Designing a nanobody against a Methanoregula response regulator

The target was a response regulator from Methanoregula sp., or possibly one domain of it. The site was a surface of helices and neighboring loops with both nonpolar and charged side chains. The binder was a nanobody, with three variable loops (CDR1, CDR2 and CDR3) on a framework. All structures and outcomes here came from computer prediction, and real binding may differ.

Target sequence: MTEKTVLIVEDEGLIALHLTETLENRRFRIIGTVHSGEMALQTLEKSQKPDLIIMDIGLTGSLDGIETARKIRQQYTIPIIFLTAYSDKNRMEKAKELSAVEYLIKPVTEEDLLTAIRNALDMPKP

Starting nanobody: DVQLQASGGGSVQAGGSLRLSCVASQNLSSNYIMGWYRQVPGSQRERVALIGGDVTRYAGSVEGRFTISRDNAKNSIYLQMNNLKPEDSAVYYCRAIDFRDYWGQGTQVTVSS

A model of the two together, with the target as the first chain:
Amino acid sequence: MTEKTVLIVEDEGLIALHLTETLENRRFRIIGTVHSGEMALQTLEKSQKPDLIIMDIGLTGSLDGIETARKIRQQYTIPIIFLTAYSDKNRMEKAKELSAVEYLIKPVTEEDLLTAIRNALDMPKP
Amino acid sequence: DVQLQASGGGSVQAGGSLRLSCVASQNLSSNYIMGWYRQVPGSQRERVALIGGDVTRYAGSVEGRFTISRDNAKNSIYLQMNNLKPEDSAVYYCRAIDFRDYWGQGTQVTVSS
């Protein structure tokens, strides 16, 4: 069975560790964990492309998650799952412009994560 | 390019203790996720413990017996394994995840009845 690969773009270590634990329990392979939109773009340019990107919508730094996703879509069609908070309505409205995206509301449960991944990858239910 | 060197394995009687060490060849950020995995012949590699920043997570089978710790000054992580059981016998691998996925070579742990 071919493992699906995931790039995590998250600047909070606790969330990145939770995602890593949850995804590996379900046989996904984490090929990288990066802390900024700039690093995510560099990773996609220089490394093997993942099957899926999980990205905090509210990344800090010069690029937030929406701007990072727009730049990704200039060159790639890799599915993106945004991590959002309930208070991120403005960012969620902006994200509706993007194709091939799914959303998860923090805190992320395993059930919601797996559902979002299945939808993003169009995979059969396990 | 990061290289990981794992050590500290060996043979011990059930109920005993071992401490594994893993040193990285480069300085690692505080958000760098590191961990220990183990593999028994004929089985898939399983996650034992993770550390990211100050947060730790453990497999249920080792919780309360194993402790992962990190020494940033030495670019190292450790796995203190107490109350070892024969089921803990495996090759133990350390791992670091940054913008790439790094694995160390294994170190054998053998626990006798």

Numbering runs sequentially along each chain and follows no antibody scheme. Each round was compared with the working design, the best up to that point. Initially this was the starting nanobody, which the model could not place on the target with confidence.

Round 1 changed leucine 50 to isoleucine in CDR2, with no reliable contacts known for the leucine. The mutation was predicted to be harmful and was dropped. The pose remained uncertain, leaving no structural explanation.

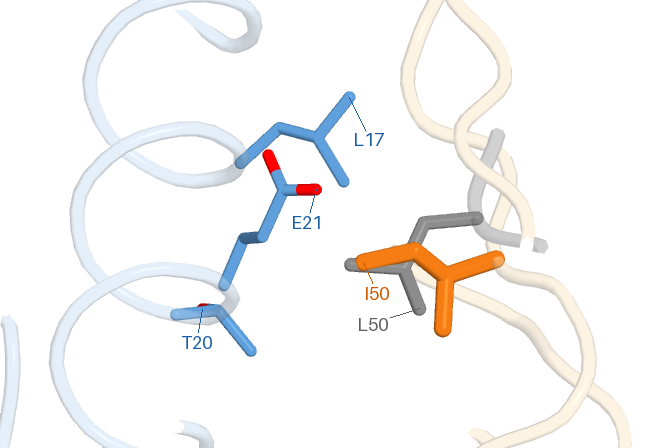
Leucine 50 to isoleucine near target Leu17, Thr20 and Glu21, with the old side chain gray, the new one orange and target residues blue. Here and below, any dashes link polar atoms that lie close in one sampled model; the discussion ignores those that don't recur across predictions.

Round 2 took aspartate 101 to leucine in CDR3, where the partners were likewise unknown. This variant was less likely to bind, by the model. Trading a charge for a nonpolar group produced no trustworthy pose, and the aspartate stayed.

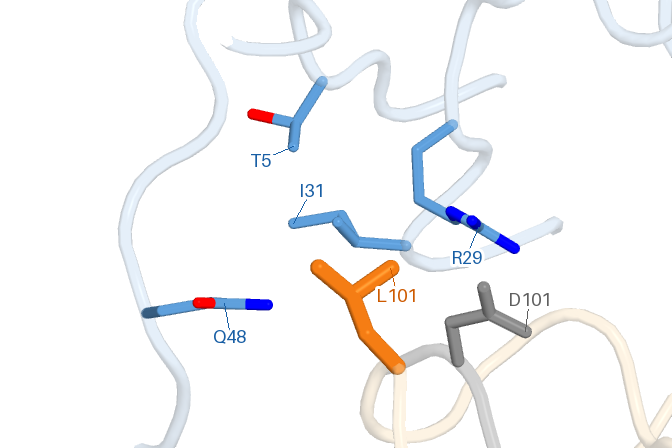
Aspartate 101 to leucine near target Arg29 and Ile31, with the old binder laid onto the new pose.

Round 3 combined valine 55 to tyrosine and arginine 57 to phenylalanine in CDR2 with isoleucine 97 to glutamine and aspartate 98 to threonine in CDR3. None of the old residues had established contacts. The set was expected to reduce affinity and was discarded. The nanobody still lacked a dependable placement, and no single mutation could be blamed.

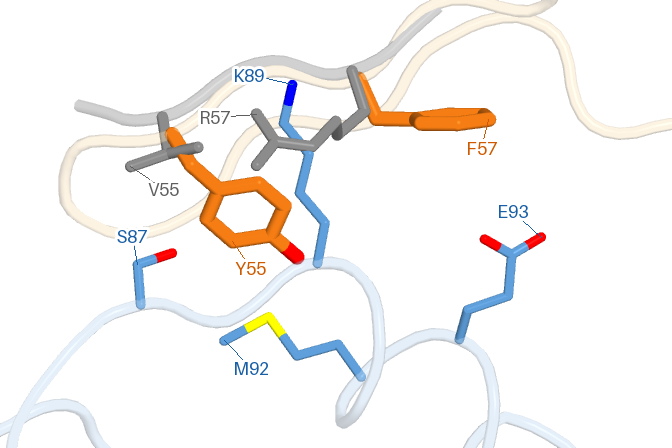
Valine 55 to tyrosine and arginine 57 to phenylalanine near target Lys89 and Met92, with the old binder laid onto the new pose.

Round 4 changed the still unplaced valine 55 to alanine. The model judged this variant more likely to bind, and it became the working design. A confident pose appeared, with Ala55 against target Leu14. A lone methyl group probably let CDR2 approach the helix more closely than branched valine could.

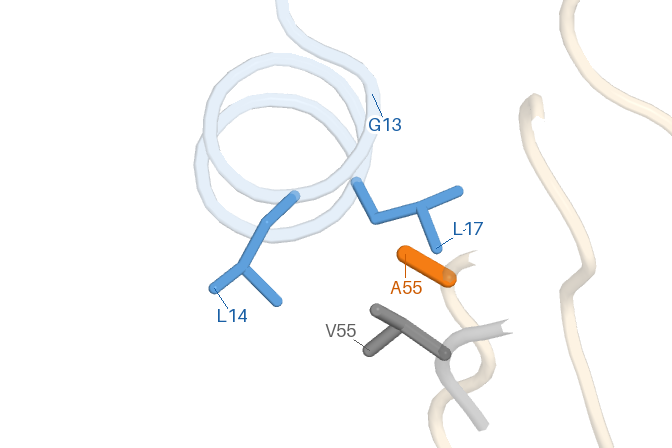
Valine 55 to alanine beside target Gly13, Leu14 and Leu17.

In round 5, tyrosine 32 to aspartate altered CDR1. The tyrosine had hydrogen-bonded to the backbone of target Glu10 and Glu12 and rested against Asp11, Ala16, Thr33 and His35. The mutation was predicted to be harmless, with no clear gain, and was not kept. Aspartate made only a hydrogen bond to target His35, so either that bond compensated or the ring's contacts had been worth little.

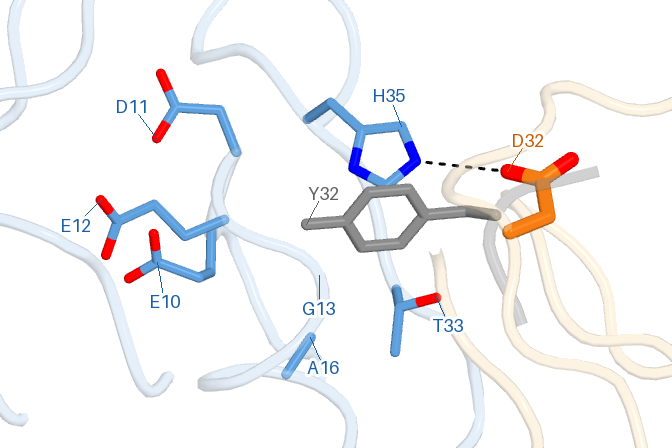
Tyrosine 32 to aspartate among target Glu10, Asp11, Glu12 and His35.

Round 6 changed isoleucine 33 to tyrosine, at a CDR1 position that lay against target Ala16, Leu17 and Thr33. A large reduction in affinity was expected, and the isoleucine stayed. The confident pose was lost, perhaps because a long ring with a polar tip could not fit this largely nonpolar patch.

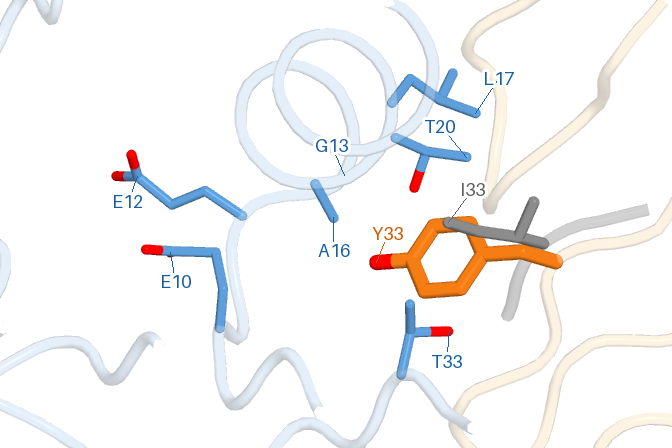
Isoleucine 33 to tyrosine beside target Ala16, Leu17 and Thr33.

Round 7 tried glycine 52 to aspartate, where CDR2 just grazed target Gly13 and Leu17. By the model, the variant was far less likely to bind, and it was rejected. It had no reliable pose. A carboxylate pressed against the helix would probably lose water without finding a compensating partner.

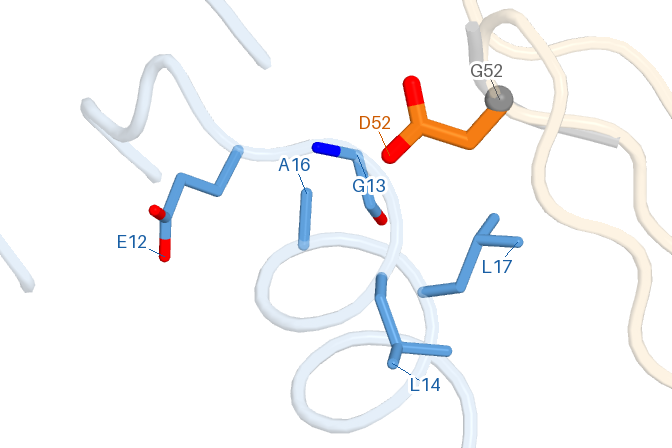
Glycine 52 to aspartate near target Gly13 and Leu17, with the variant laid onto the earlier design's pose.

Round 8 changed serine 29 to tyrosine in CDR1. The serine had no lasting contact with the target. This mutation was predicted to be helpful and joined the working design. The ring reached target His35 and Met39, plausibly covering surface that serine was too short to touch.

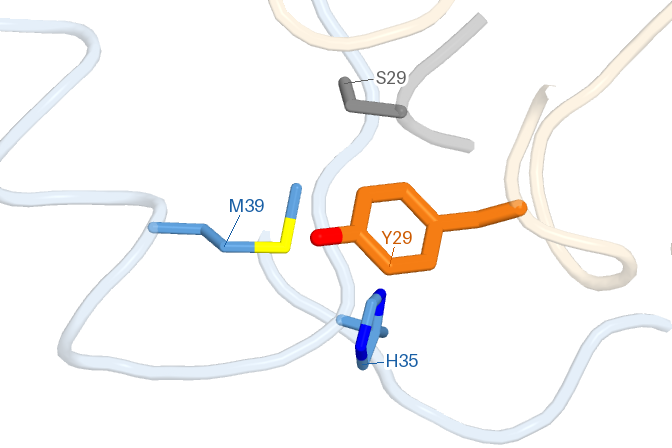
Serine 29 to tyrosine beside target His35 and Met39, with the old binder laid onto the new pose.

Round 9 returned alanine 55 to valine, at the contact with target Leu14. The reversal was expected to reduce affinity sharply, so alanine remained. Valine touched target Leu17 as well as Leu14. Meanwhile binder Tyr29 left target His35 and Met39, and binder Tyr32 settled against His35. The extra bulk apparently shifted the nanobody, so that an added local contact accompanied a poorer overall fit.

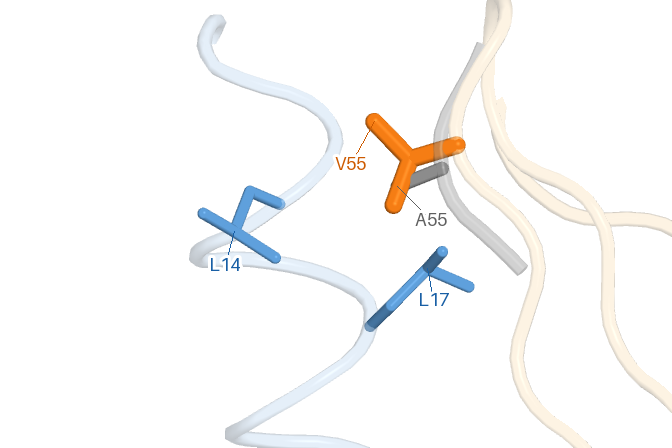
Alanine 55 to valine beside target Leu14 and Leu17.

Round 10 combined isoleucine 33 to valine, arginine 57 to histidine, isoleucine 97 to histidine and phenylalanine 99 to arginine. Ile33 had occupied its patch around target Ala16, while Arg57 lay along target Leu17 and formed a salt bridge with Glu21. Ile97 had covered target Ile30, Gly32 and Thr33, with a backbone hydrogen bond to the last, and Phe99 had skimmed target Ile31 through Val34, Thr43 and Ser47. The combination was predicted to be very harmful and was abandoned. No confident pose survived. Lost nonpolar packing and a lost charge pair could both have contributed, but their effects could not be separated.

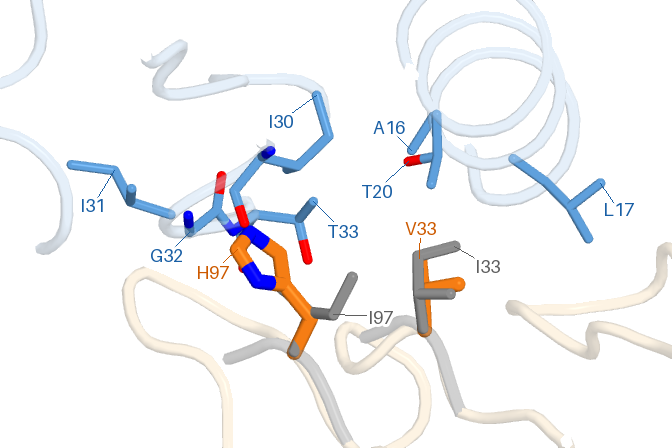
Isoleucine 33 to valine and isoleucine 97 to histidine near target Ala16, Leu17, Ile30 and Thr33, with the variant laid onto the earlier design's pose.

Round 11 changed phenylalanine 99 to leucine, replacing that loosely seated CDR3 ring. The variant was about as likely to bind, by the model, and phenylalanine stayed. Leucine settled against target Met39 and Gln42, but binder Tyr29 lost target His35 and Met39, which may have offset the gain.

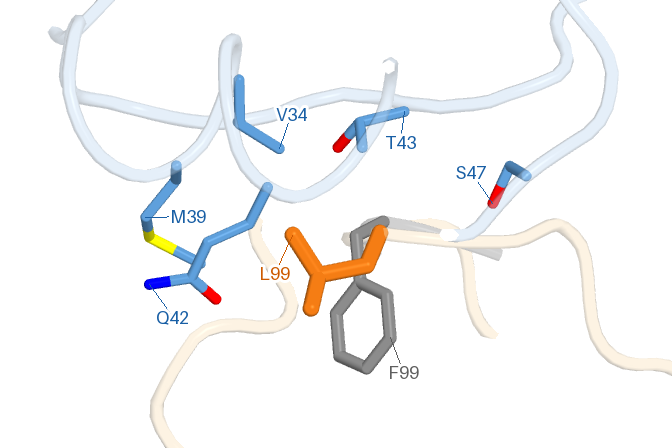
Phenylalanine 99 to leucine near target Met39 and Gln42.

Round 12 took the same lightly touching phenylalanine 99 to methionine. This was expected to enhance affinity and was carried forward. Methionine fitted against target Val34, Met39, Gln42 and Thr43. Elsewhere, binder Leu50 reached target Thr20, and binder Arg95 hydrogen-bonded to the backbone of target Ile30. A flexible, unbranched chain probably followed this surface better than a ring or a fork.

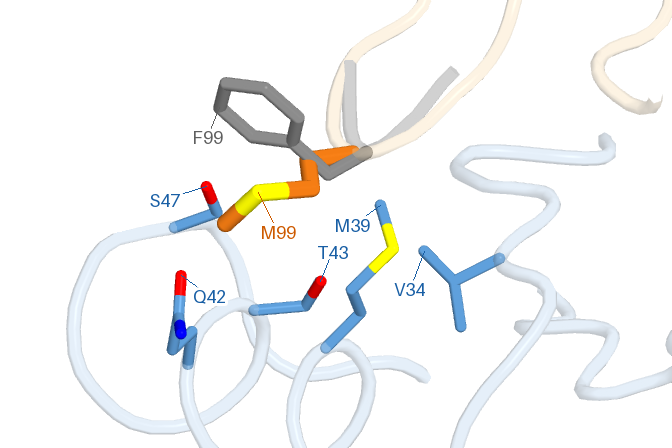
Phenylalanine 99 to methionine near target Val34, Met39, Gln42 and Thr43.

Round 13 brought together tyrosine 32 to histidine, glycine 52 to alanine, arginine 57 to leucine and isoleucine 97 to tryptophan. By then Tyr32 only brushed target Thr33, and Gly52 still grazed target Gly13 and Leu17. Arg57 lay on target Leu17 and His18 and paired with Glu21, while Ile97 retained its contacts with target Ile30, Gly32 and Thr33. The resulting nanobody was more likely to bind, by the model, and all four mutations entered the working design.

His32 hydrogen-bonded to target His35, Ala52 rested firmly on target Gly13 and Leu17, and Leu57 covered target Leu17, His18 and Glu21 without the salt bridge. Trp97 kept isoleucine's packing partners, added target Thr20 and hydrogen-bonded to the backbone of target Ile30. Binder Arg95 lost its bond to that backbone, and binder Met99 left target Met39. Fuller nonpolar packing may have outweighed these losses, though no mutation could be credited individually.

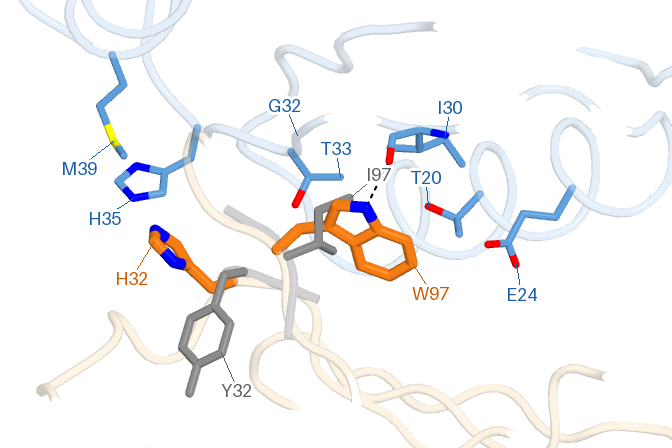
Isoleucine 97 to tryptophan and tyrosine 32 to histidine near target Thr20, Ile30, Thr33 and His35.

Round 14 returned tyrosine 29 to serine, removing a ring that now touched only target His35. The reversal was predicted to be harmless but offered no advantage, so tyrosine stayed. Serine again found no stable partner. The ring seemed to matter less than in round 8, perhaps because the surrounding interface had improved.

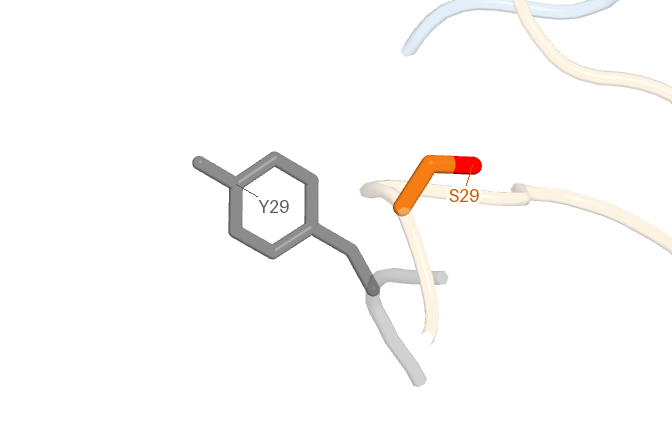
Tyrosine 29 to serine, with the old binder laid onto the new pose and no target residue close enough to be drawn.

Round 15 changed methionine 99 to histidine, where the methionine lay against target Gln42 and Thr43. Affinity was expected to fall, and the mutation was dropped. Histidine kept target Thr43 and made a backbone hydrogen bond to target Ser47 but lost Gln42, while binder Asn31 gained a hydrogen bond to target His35. The new bonds apparently did not make up for losing methionine's pliable nonpolar fit.

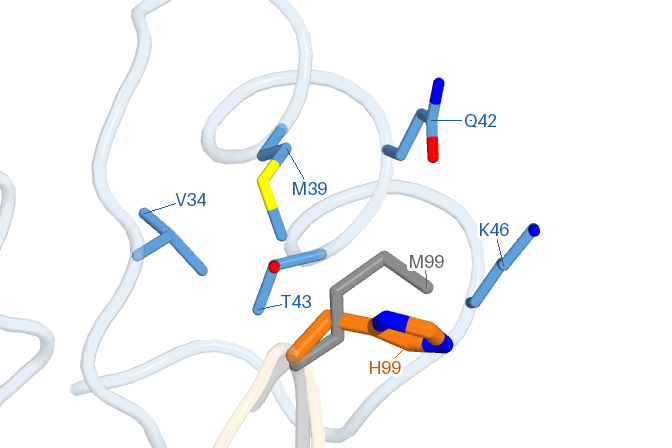
Methionine 99 to histidine near target Gln42 and Thr43.

Round 16 tried leucine 50 to proline, replacing a side chain that spanned target Leu17 and Thr20. The model made this variant less likely to bind, and leucine remained. Proline reached only target Leu17. Binder Ala55 gained target Gly13, and binder Trp97 gained target Leu17 and a hydrogen bond to Thr20. However, binder Asn31, Ile33 and Tyr37 lost target His35, Ala16 and Glu24, respectively. Together with round 1, this suggested that leucine's particular reach and shape mattered.

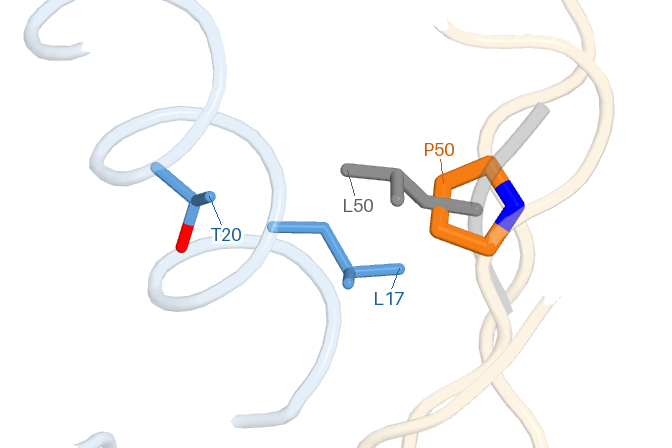
Leucine 50 to proline beside target Leu17 and Thr20.

Round 17 combined tyrosine 29 to phenylalanine, threonine 56 to phenylalanine, aspartate 98 to glutamine and aspartate 101 to threonine. Tyr29 had touched target His35, and Asp98 had shared a backbone-to-backbone hydrogen bond with target Thr33. Thr56 had only grazed target Leu17, as Asp101 had target Arg29 through Ile31. The set was predicted to be strongly harmful and was rejected. Phe29 had no steady partner, Phe56 remained marginal, Gln98 kept the backbone bond, and Thr101 hydrogen-bonded to the backbone of target Ile30. These modest changes did not explain so large a loss.

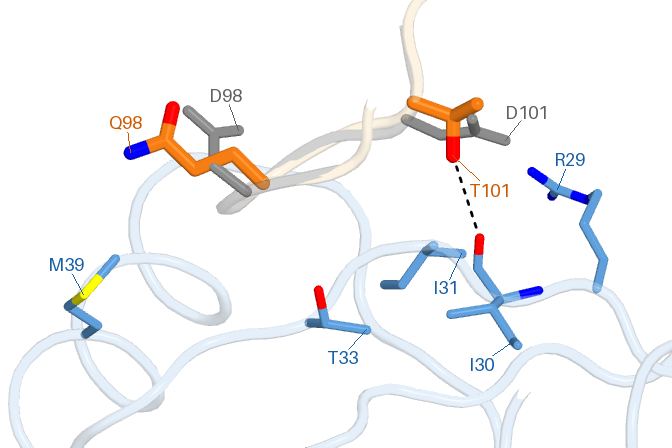
Aspartate 98 to glutamine and aspartate 101 to threonine near target Arg29, Ile30, Ile31 and Thr33.

The best design overall was therefore that of round 13, carrying Tyr29, His32, Ala52, Ala55, Leu57, Trp97 and Met99. It had a confidently predicted interface and was far more likely to bind than the starting nanobody, by the model.

Final nanobody: DVQLQASGGGSVQAGGSLRLSCVASQNLYSNHIMGWYRQVPGSQRERVALIAGDATLYAGSVEGRFTISRDNAKNSIYLQMNNLKPEDSAVYYCRAWDMRDYWGQGTQVTVSS

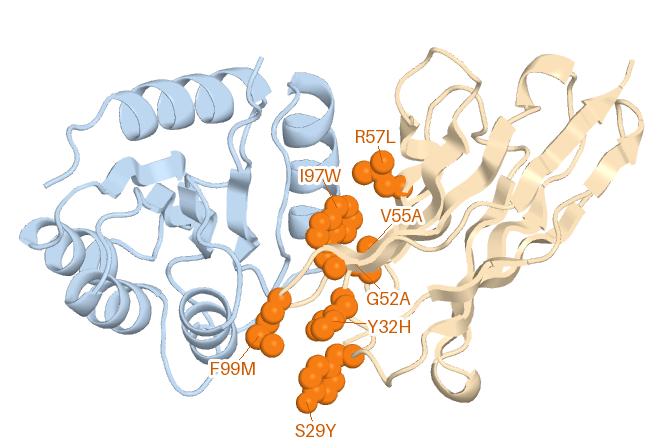
The whole final complex, with the target pale blue, the binder pale orange and side chains that differ from the start as orange spheres.

The predictions favored close nonpolar packing around target Leu17, supplied by binder Ile33, Leu50, Ala52 and Leu57, with a small alanine at binder position 55 against target Leu14. In CDR3 they favored flexible Met99 against target Gln42 and Thr43 and, as part of a group, broad Trp97 over target Thr20, Ile30, Gly32 and Thr33. Polar contacts completed the modelled interface. Binder His32 bonded to target His35, and the backbone of binder Asp98 to that of target Thr33. Target Glu24 formed salt bridges with binder Arg47 and Arg95 and a hydrogen bond with binder Tyr37, although these three positions were never varied.

On the binder, the predictions tolerated some variation at positions 29 and 32. They argued against valine at 55, tyrosine at 33, aspartate at 52, isoleucine or proline at 50, and histidine at 99. Side chains that fitted the available space were favored over those that simply added contacts.